Designing a nanobody against a TfoX C-terminal domain

Burying a nonpolar side chain is usually favorable, but burying a carboxylate means replacing the water around it with other polar partners. A binder for this site on a TfoX C-terminal domain-containing protein from Pseudomonadota faces both tasks, because acidic and hydrophobic residues lie side by side on its helices and loops.

The target sequence is: MRNIGKVSRLWLREIEVYNLNDLKACGAIAAYHMIKSIHPNATLNLLWALEGAILDIDWREIPESRKHELSKQLIP

The starting nanobody is: QVQLVESGGGLVQAGGTLKLSCAASGSISSLARMAWYRQAPGKQRELVASIFRNGGTAYADSVKGRFTISKDNAENTLYLRMNSLKPEDTAVYYCKAMDLSGGTLLSYWGQGTQVTVSS

The two are predicted to dock like this:
């Protein structure tokens, strides 16, 4: 998975997301929220990394409009 | 607390079809994820299919194209339709739910239903 390092892969396994197809089905927001509930130190960089993996782009290249859409879905 | 009860298992000939049900004691519409797992004798429990709150689904490679996961929010029931069954599909099938509505991710399991596929 692009953008997903060793630590993030371990975290994804904890929420039983094992591959890219699982992540696409889950969506970046749901995966982020489940991980955050176990690992409160997870940051928005994780959310961008997950979305970038789904889109198959570098997370730094995610359009700002998409980041805005994702931010509206976050639980405060 | 969510209680899960599986049903619909049984003995079926290879090539046959079964539909498993998992009845939940409460609303499933807010659950983060529901899934089917299976465990064959002498093997580790494995994920078969997932359905997420957004409706997205994912399947293990061994069942893709043959099995369909679905849910009915009005009936609070998860389903697994299994087509073209093979002896290797013989296992105890478990329903799982993951709930995040309380802020902490909680998991609930059913007790399982036996599926046996004879050749």
């Amino acid at each position: 998975m692009r953008n997903i390092g060793k630590v993030s892969r371990l975290w994804l396994r904890e929420i039983e997301v094992y591959n890219l197809n699982d992540l696409k089905a889950c969506g970046a927001i749901a995966a982020y929220h489940m991980i955050k509930s176990i690992h409160p130190n997870a940051t928005l960089n994780l959310l961008w990394a997950l979305e970038g993996a789904i889109l198959d782009i570098d997370w730094r290249e995610i359009p700002e409009s998409r980041k805005h859409e994702l931010s509206k879905q976050l639980i405060p | 607390q969510v209680q899960l009860v599986e049903s619909g298992g049984g003995l079926v000939q290879a090539g046959g079809t079964l539909k498993l049900s998992c009845a939940a004691s409460g609303s499933i519409s807010s659950l983060a994820r529901m899934a089917w797992y299976r465990q064959a004798p002498g093997k580790q429990r494995e994920l078969v299919a997932s359905i997420f709150r957004n409706g997205g689904t994912a399947y293990a490679d061994s069942v893709k194209g043959r099995f369909t996961i679905s849910k009915d929010n009005a009936e609070n029931t998860l389903y697994l339709r299994m087509n073209s069954l093979k002896p290797e599909d013989t296992a105890v099938y478990y329903c799982k739910a993951m709930d995040l509505s309380g802020g902490t991710l909680l998991s609930y399991w059913g007790q399982g239903t036996q599926v046996t596929v004879s050749s």

Every structure and outcome here is a prediction, and none rests on a binding measurement. Residues are numbered sequentially along each chain, without an antibody numbering scheme.

At the start, the binder's Arg33 and Lys96 form salt bridges with target Glu16, and its framework Tyr37 adds a hydrogen bond. Framework Leu47 lies against target Tyr18. The CDR2 loop meets target Asp22, Ala25 and Cys26, while CDR3 also covers Ile15, His33 and Met34. Each mutant is made by editing the best design so far and is compared with it.

1. In p.Arg33Ser/p.Phe52Trp, the edits replace the CDR1 arginine that pairs with target Glu16 and the CDR2 phenylalanine resting on target Ala25 and Cys26. The mutant comes out ahead in the prediction, and both edits are kept. Ser33 only grazes Glu16, while Trp52 extends its contacts to target Asp22. Binder Tyr37 and Met98 now settle against Glu16, and Leu105 against target Ile38. Broader packing may outweigh the lost salt bridge, though neither edit can be credited alone.

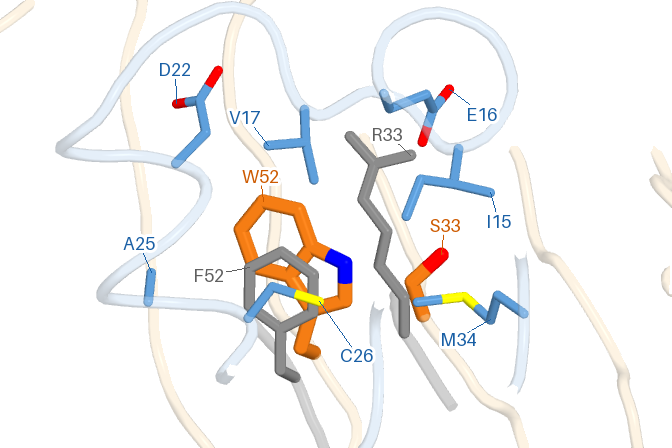
The edits p.Arg33Ser/p.Phe52Trp near target Glu16, Asp22, Ala25 and Cys26, with old side chains in gray, new ones in orange and target residues in blue. Dashes in these pictures mark polar contacts in a single prediction; the description keeps to bonds found in a majority of the models.

2. The pair p.Gly56Tyr/p.Thr104Phe puts aromatic rings where CDR2 Gly56 skims target Ala25 and CDR3 Thr104 skims target Ser37. Predicted binding is greatly reduced. No reliable arrangement of the complex emerges, so it is only an inference that one or both rings lack room.

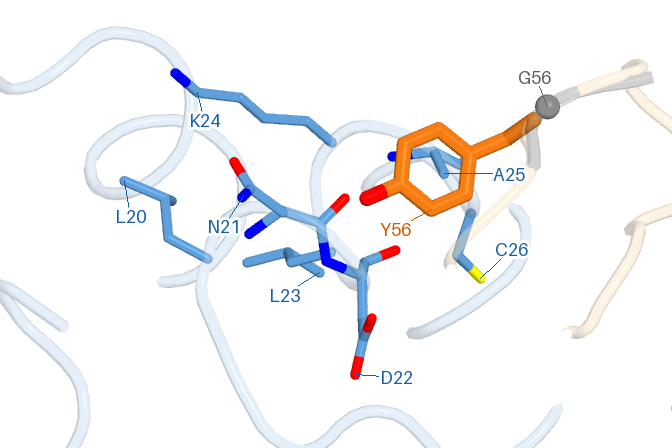
The p.Gly56Tyr edit, overlaid on the earlier pose near target Asp22, Lys24 and Ala25.

3. With p.Asn54Ile/p.Leu105Gly, the changes fall on CDR2 Asn54, which hydrogen-bonds to the backbone of target Ala25 and Cys26, and CDR3 Leu105, which lies against target Met34 and Ile38. The pair is predicted to destabilize the complex severely, and the binder cannot be placed with confidence. Isoleucine has no side-chain hydrogen-bonding group and glycine has no side chain to pack, so either could be responsible.

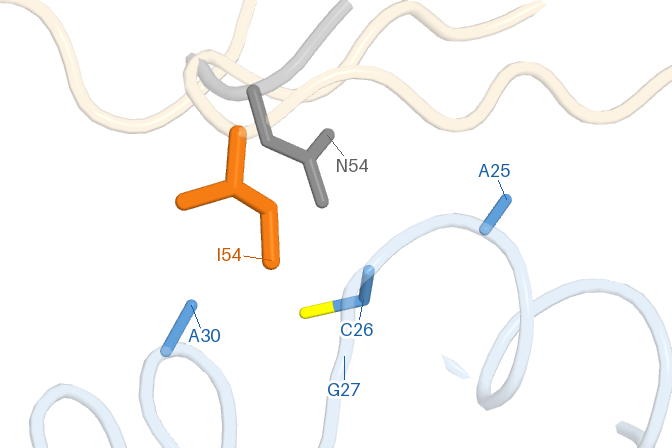
The p.Asn54Ile edit, superimposed on the earlier pose beside target Ala25, Cys26, Gly27 and Ala30.

4. The single edit p.Lys96Tyr exchanges the CDR3 lysine that lies along target Glu16 and forms a salt bridge with it. This mutant falls far behind in the prediction, with no well-defined binding mode. A neutral, rigid ring is probably a poor substitute for a flexible positive charge beside the carboxylate.

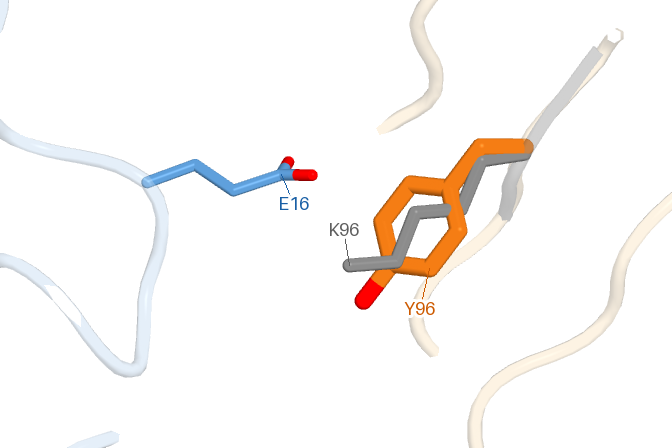
The p.Lys96Tyr edit and target Glu16, shown in the earlier pose.

5. In CDR3, p.Leu100Ser/p.Thr104Gln alters a leucine seated on target His33 and Met34 and a threonine at the edge of target Ser37. Predicted binding is sharply reduced. Ser100 makes only glancing contact with Met34 and Ser37, while Gln104 stays as peripheral as the threonine. Lost hydrophobic packing at position 100 is the likelier cause, although the edits are not separated.

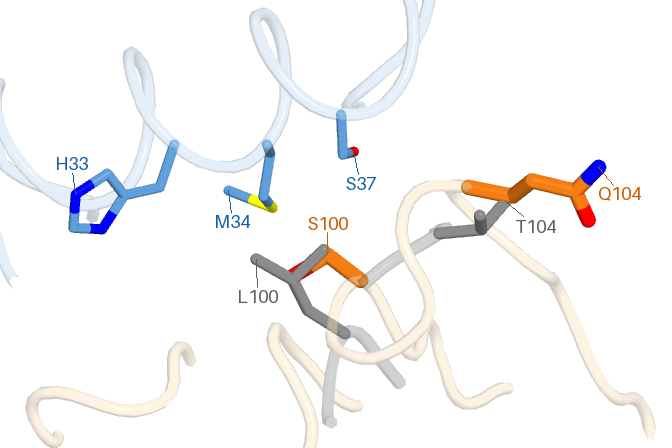
The edits p.Leu100Ser/p.Thr104Gln beside target His33, Met34 and Ser37.

6. On its own, p.Gly56Phe adds a ring to the CDR2 glycine that brushes target Ala25. The mutant comes out far behind in the prediction and has no dependable docked structure. The position may be too tight for a ring, or the loop may need a backbone shape that glycine adopts most easily.

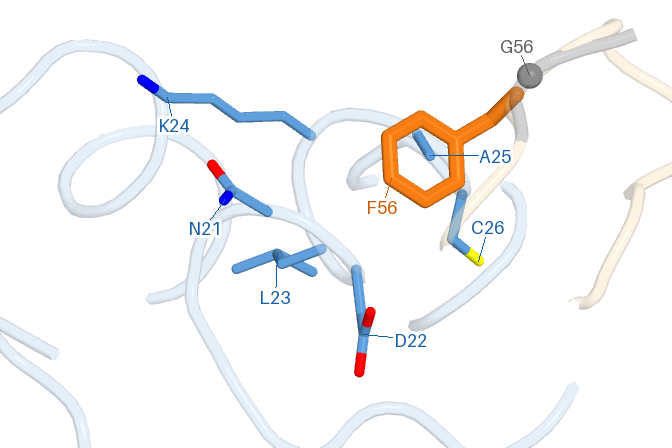
The p.Gly56Phe edit, overlaid on the earlier pose along target Asn21 through Cys26.

7. The combination p.Gly56Tyr/p.Lys96His changes both the glycine near target Ala25 and the lysine paired with target Glu16. It is predicted to destabilize the complex strongly, leaving the binder's placement uncertain. Both edits are plausible causes: tyrosine brings bulk much as phenylalanine does, and histidine is shorter than lysine and mostly uncharged at neutral pH.

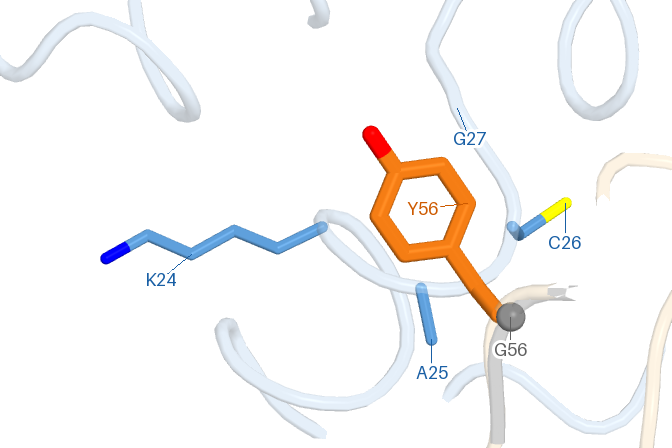
The p.Gly56Tyr edit in the earlier pose, with target Lys24 through Gly27.

8. With p.Lys96Thr, a small polar residue takes the place of the CDR3 lysine that bridges to target Glu16. Predicted binding is much reduced, and no trustworthy contacts can be read. Since small and large replacements fare alike, the lysine's charge and reach are probably what count.

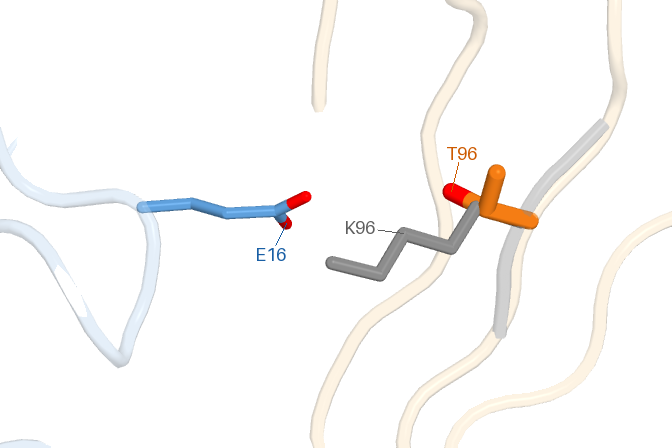
The p.Lys96Thr edit, superimposed on the earlier pose next to target Glu16.

9. In CDR2, p.Ser50Gln/p.Asn54Asp lengthens a serine that just reaches target Glu16 and puts a charge in place of the asparagine bonded to the backbone of target Ala25 and Cys26. The mutant lands far behind in the prediction, without a convincing complex. Aspartate cannot donate hydrogen bonds as asparagine does and may be repelled by this acidic surface, while Gln50 could add crowding.

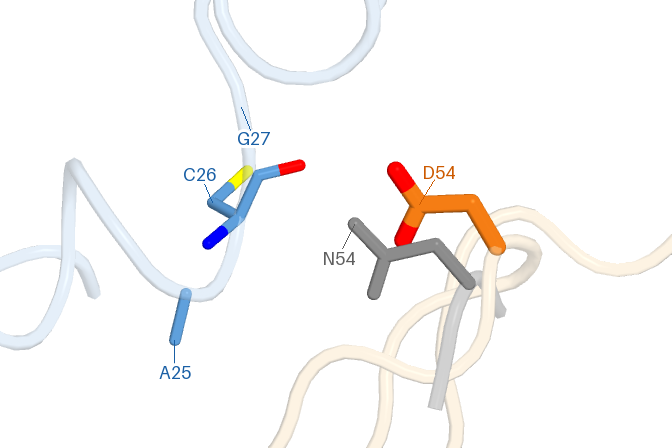
The p.Asn54Asp edit near target Ala25, Cys26 and Gly27.

10. Here p.Asn54Ile appears alone, replacing the amide that bonds to the target backbone at Ala25 and Cys26. Predicted binding is greatly reduced, and the binder's orientation is unresolved. The edit is therefore harmful even with binder Leu105 intact, probably because it leaves target backbone groups without their partner.

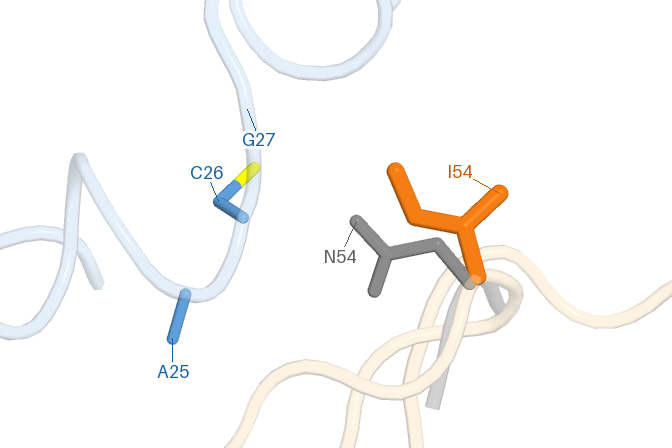
The p.Asn54Ile edit, overlaid on the earlier pose by target Ala25, Cys26 and Gly27.

11. The edit p.Ser50Val puts a small, branched, nonpolar residue where the CDR2 serine lightly touches target Glu16. It is predicted to stabilize the complex and joins the best design so far. Val50 fits against Glu16, binder Ser33 gains a hydrogen bond to that glutamate, and the backbone of binder Leu105 gains one to target Ser37. Packing is lost between Lys96 and Glu16 and between Leu105 and target Ile38. Valine seems to fill a small gap and let the interface resettle.

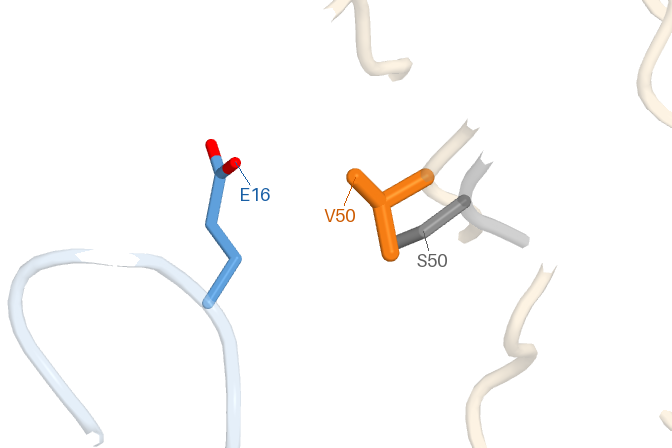
The p.Ser50Val edit beside target Glu16.

12. In p.Trp52Phe/p.Leu100Pro, one edit shrinks the CDR2 ring that now spans target Glu16, Val17, Asp22, Ala25 and Cys26, and the other replaces the CDR3 leucine on target His33 and Met34. The mutant comes out far behind in the prediction, with no credible bound geometry. Phenylalanine is compatible with the starting interface, which casts suspicion on proline distorting CDR3, but the smaller ring may also contribute.

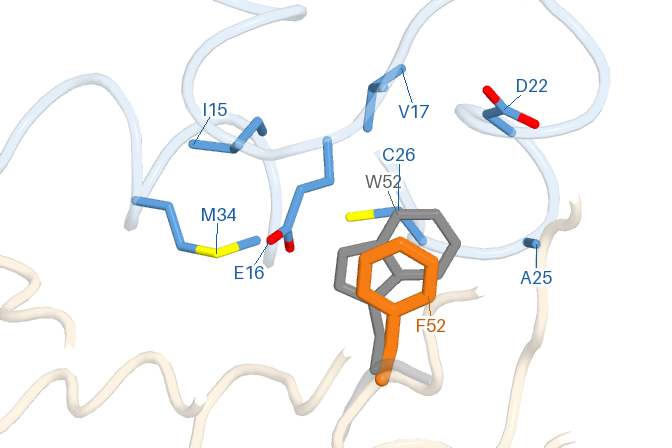
The p.Trp52Phe edit in the earlier pose, among target Glu16, Val17, Asp22, Ala25 and Cys26.

13. The pair p.Ser33Gly/p.Gly56Arg changes the CDR1 serine that hydrogen-bonds to target Glu16 and the CDR2 glycine bordering target Ala25. Predicted binding is steeply reduced, and the new contacts cannot be assigned. The result fits a poor tolerance for large residues at position 56, though losing the serine hydroxyl could matter too.

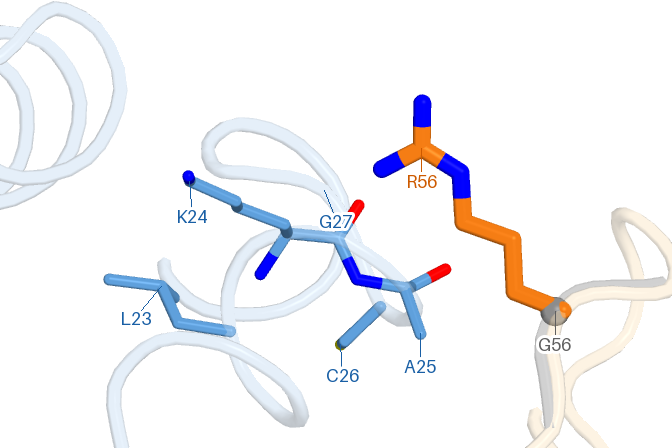
The p.Gly56Arg edit, superimposed on the earlier pose along target Leu23 through Gly27.

14. With p.Ala58Ser, a hydroxyl is added to the CDR2 alanine that sits against target Asp22. Predicted binding is essentially unchanged, so alanine stays. Ser58 keeps the packing and adds a hydrogen bond to Asp22, which may do no more than repay the cost of taking both groups out of water.

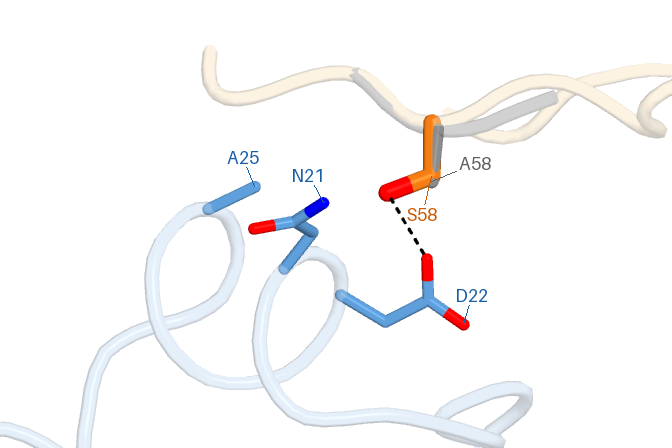
The p.Ala58Ser edit near target Asn21, Asp22 and Ala25.

15. The edits p.Ser33Lys/p.Ala58Gly put a positive charge where serine bonds to target Glu16 and remove the methyl group touching target Asp22. Together they are predicted to destabilize the complex greatly, and no clear binding mode is found. Lysine may crowd the other groups around Glu16, or glycine may loosen CDR2. The starting design accommodates arginine at position 33, so length alone is not a sure explanation.

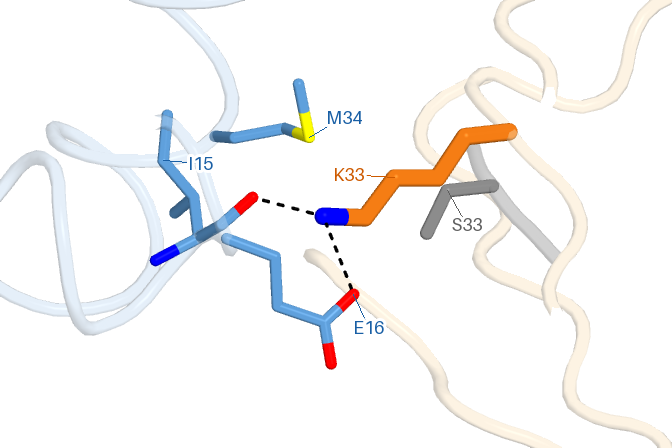
The p.Ser33Lys edit with target Ile15, Glu16 and Met34.

16. In CDR3, p.Met98Arg/p.Thr104Arg replaces a methionine lying on target Ile15 and Glu16 and the threonine that skims target Ser37. Predicted binding is improved, and both arginines are carried forward. Arg98 forms a salt bridge with Glu16 and a hydrogen bond to the backbone of target Glu14, while Arg104 hardly meets Ser37. Binder Leu105 regains target Ile38, but Glu16 loses its hydrogen bond from Ser33 and its packing with Tyr37. The contacts point to Arg98, although Arg104 could help through longer-range attraction to the acidic site.

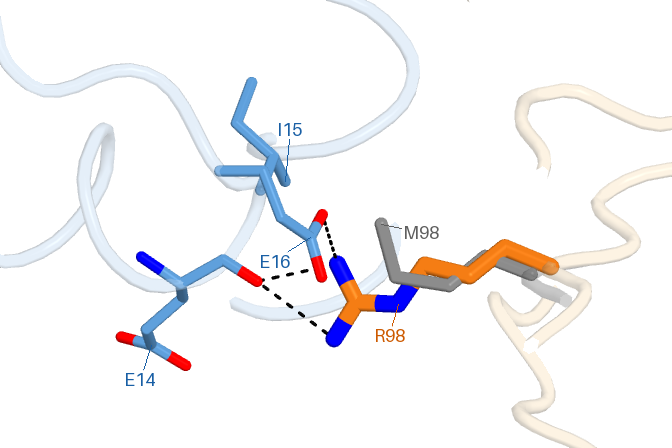
The p.Met98Arg edit beside target Glu14, Ile15 and Glu16.

17. The edit p.Val50His sets an imidazole ring where the CDR2 valine presses on target Glu16. This mutant ends up far behind in the prediction. His50 still contacts Glu16, and binder Lys96 regains its packing there, but binder Leu47 loses target Glu16 and Tyr18, and Trp52 also loses Glu16. The ring appears too large to fit without displacing its neighbors.

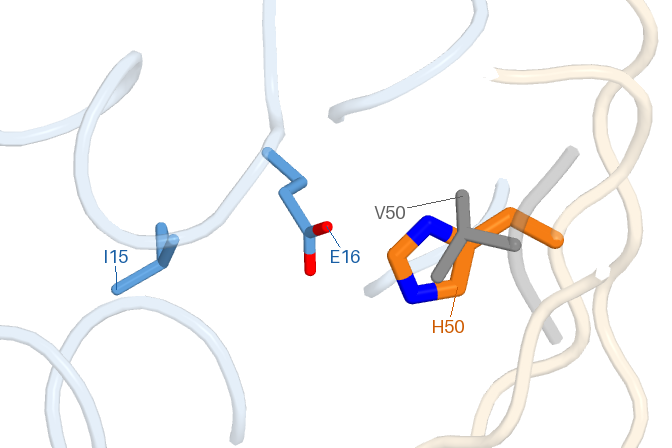
The p.Val50His edit near target Ile15 and Glu16.

18. With p.Leu100Phe, the CDR3 leucine covering target His33 and Met34 becomes aromatic. The two designs come out about level in the prediction, and leucine is retained. Phe100 keeps both contacts and adds target Ser37, while binder Trp52 gains a hydrogen bond to the backbone of target Ile15 and contact with Met34. Either hydrophobic residue seems to serve, and the contacts do not explain why the additions bring no gain.

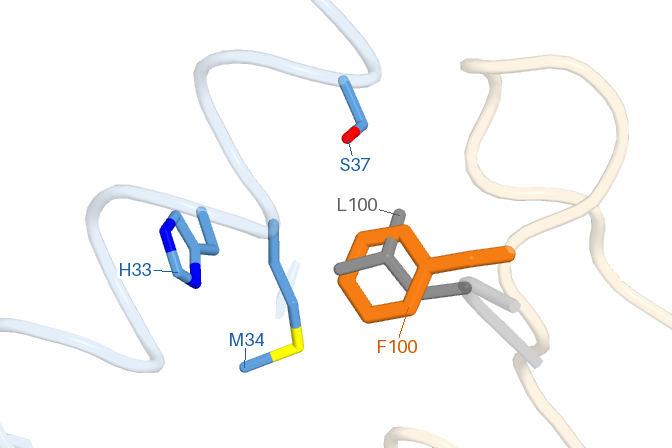
The p.Leu100Phe edit with target His33, Met34 and Ser37.

19. In CDR3, p.Gly103Leu/p.Leu105Arg changes a glycine that grazes target Ser37 and a leucine that rests on target Met34 and Ile38 while its backbone bonds to Ser37. Predicted binding is heavily reduced. Leu103 finds no consistent partner and Arg105 only brushes Ser37 and Ile38, although binder Tyr37 gains packing with target Glu16, and Trp52 with Met34. Trading leucine for a charge at a nonpolar patch is the likely cost, but replacing the glycine may also reshape the loop.

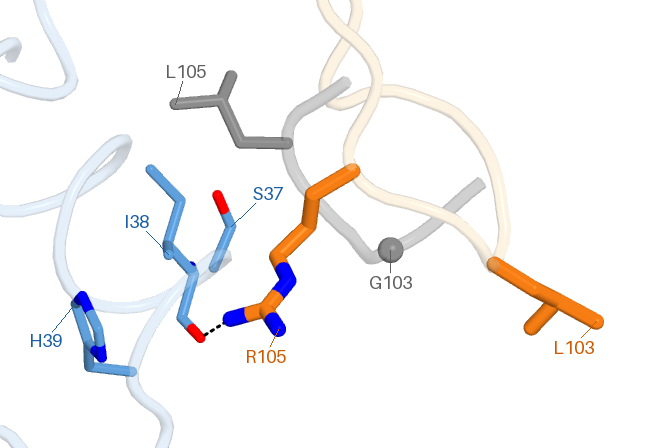
The edits p.Gly103Leu/p.Leu105Arg near target Ser37, Ile38 and His39, with the old binder overlaid on the new pose.

The best design overall is mutant 16, which carries p.Arg33Ser/p.Ser50Val/p.Phe52Trp/p.Met98Arg/p.Thr104Arg and comes out far ahead of the starting nanobody in the prediction.

Its sequence is: QVQLVESGGGLVQAGGTLKLSCAASGSISSLASMAWYRQAPGKQRELVAVIWRNGGTAYADSVKGRFTISKDNAENTLYLRMNSLKPEDTAVYYCKARDLSGGRLLSYWGQGTQVTVSS

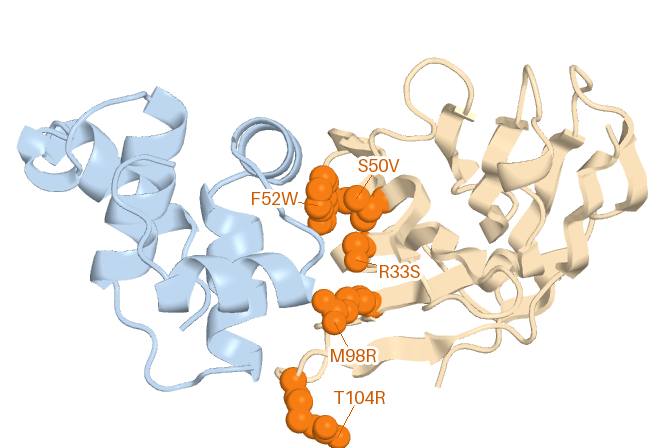
The whole final complex, with the target in pale blue, the binder in pale orange and the side chains that differ from the start as orange spheres.

The predictions favor a binder that surrounds target Glu16 with both positive charge and close packing. Binder Lys96 and Arg98 supply salt bridges, Tyr37 a hydrogen bond, and Leu47, Val50 and Trp52 the nonpolar walls. Position 50 does best with compact valine, while the broad ring at 52 reaches across to target Asp22, Ala25 and Cys26. The rest of that CDR2 face is best served by an amide at 54 to bond with the target backbone, glycine at 56, and alanine or serine at 58.

On the target helix bearing His33, Met34 and Ile38, the predictions favor hydrophobic cover from the binder: leucine or phenylalanine at 100 and leucine at 105. They argue against replacing Lys96 or Asn54 and against rings at 50 or 56. Polar residues at 100 or 105 also look unfavorable, though that evidence comes only from paired edits. An extra hydrogen bond or contact does not by itself improve predicted binding, so each addition is best judged together with what its neighbors keep or lose.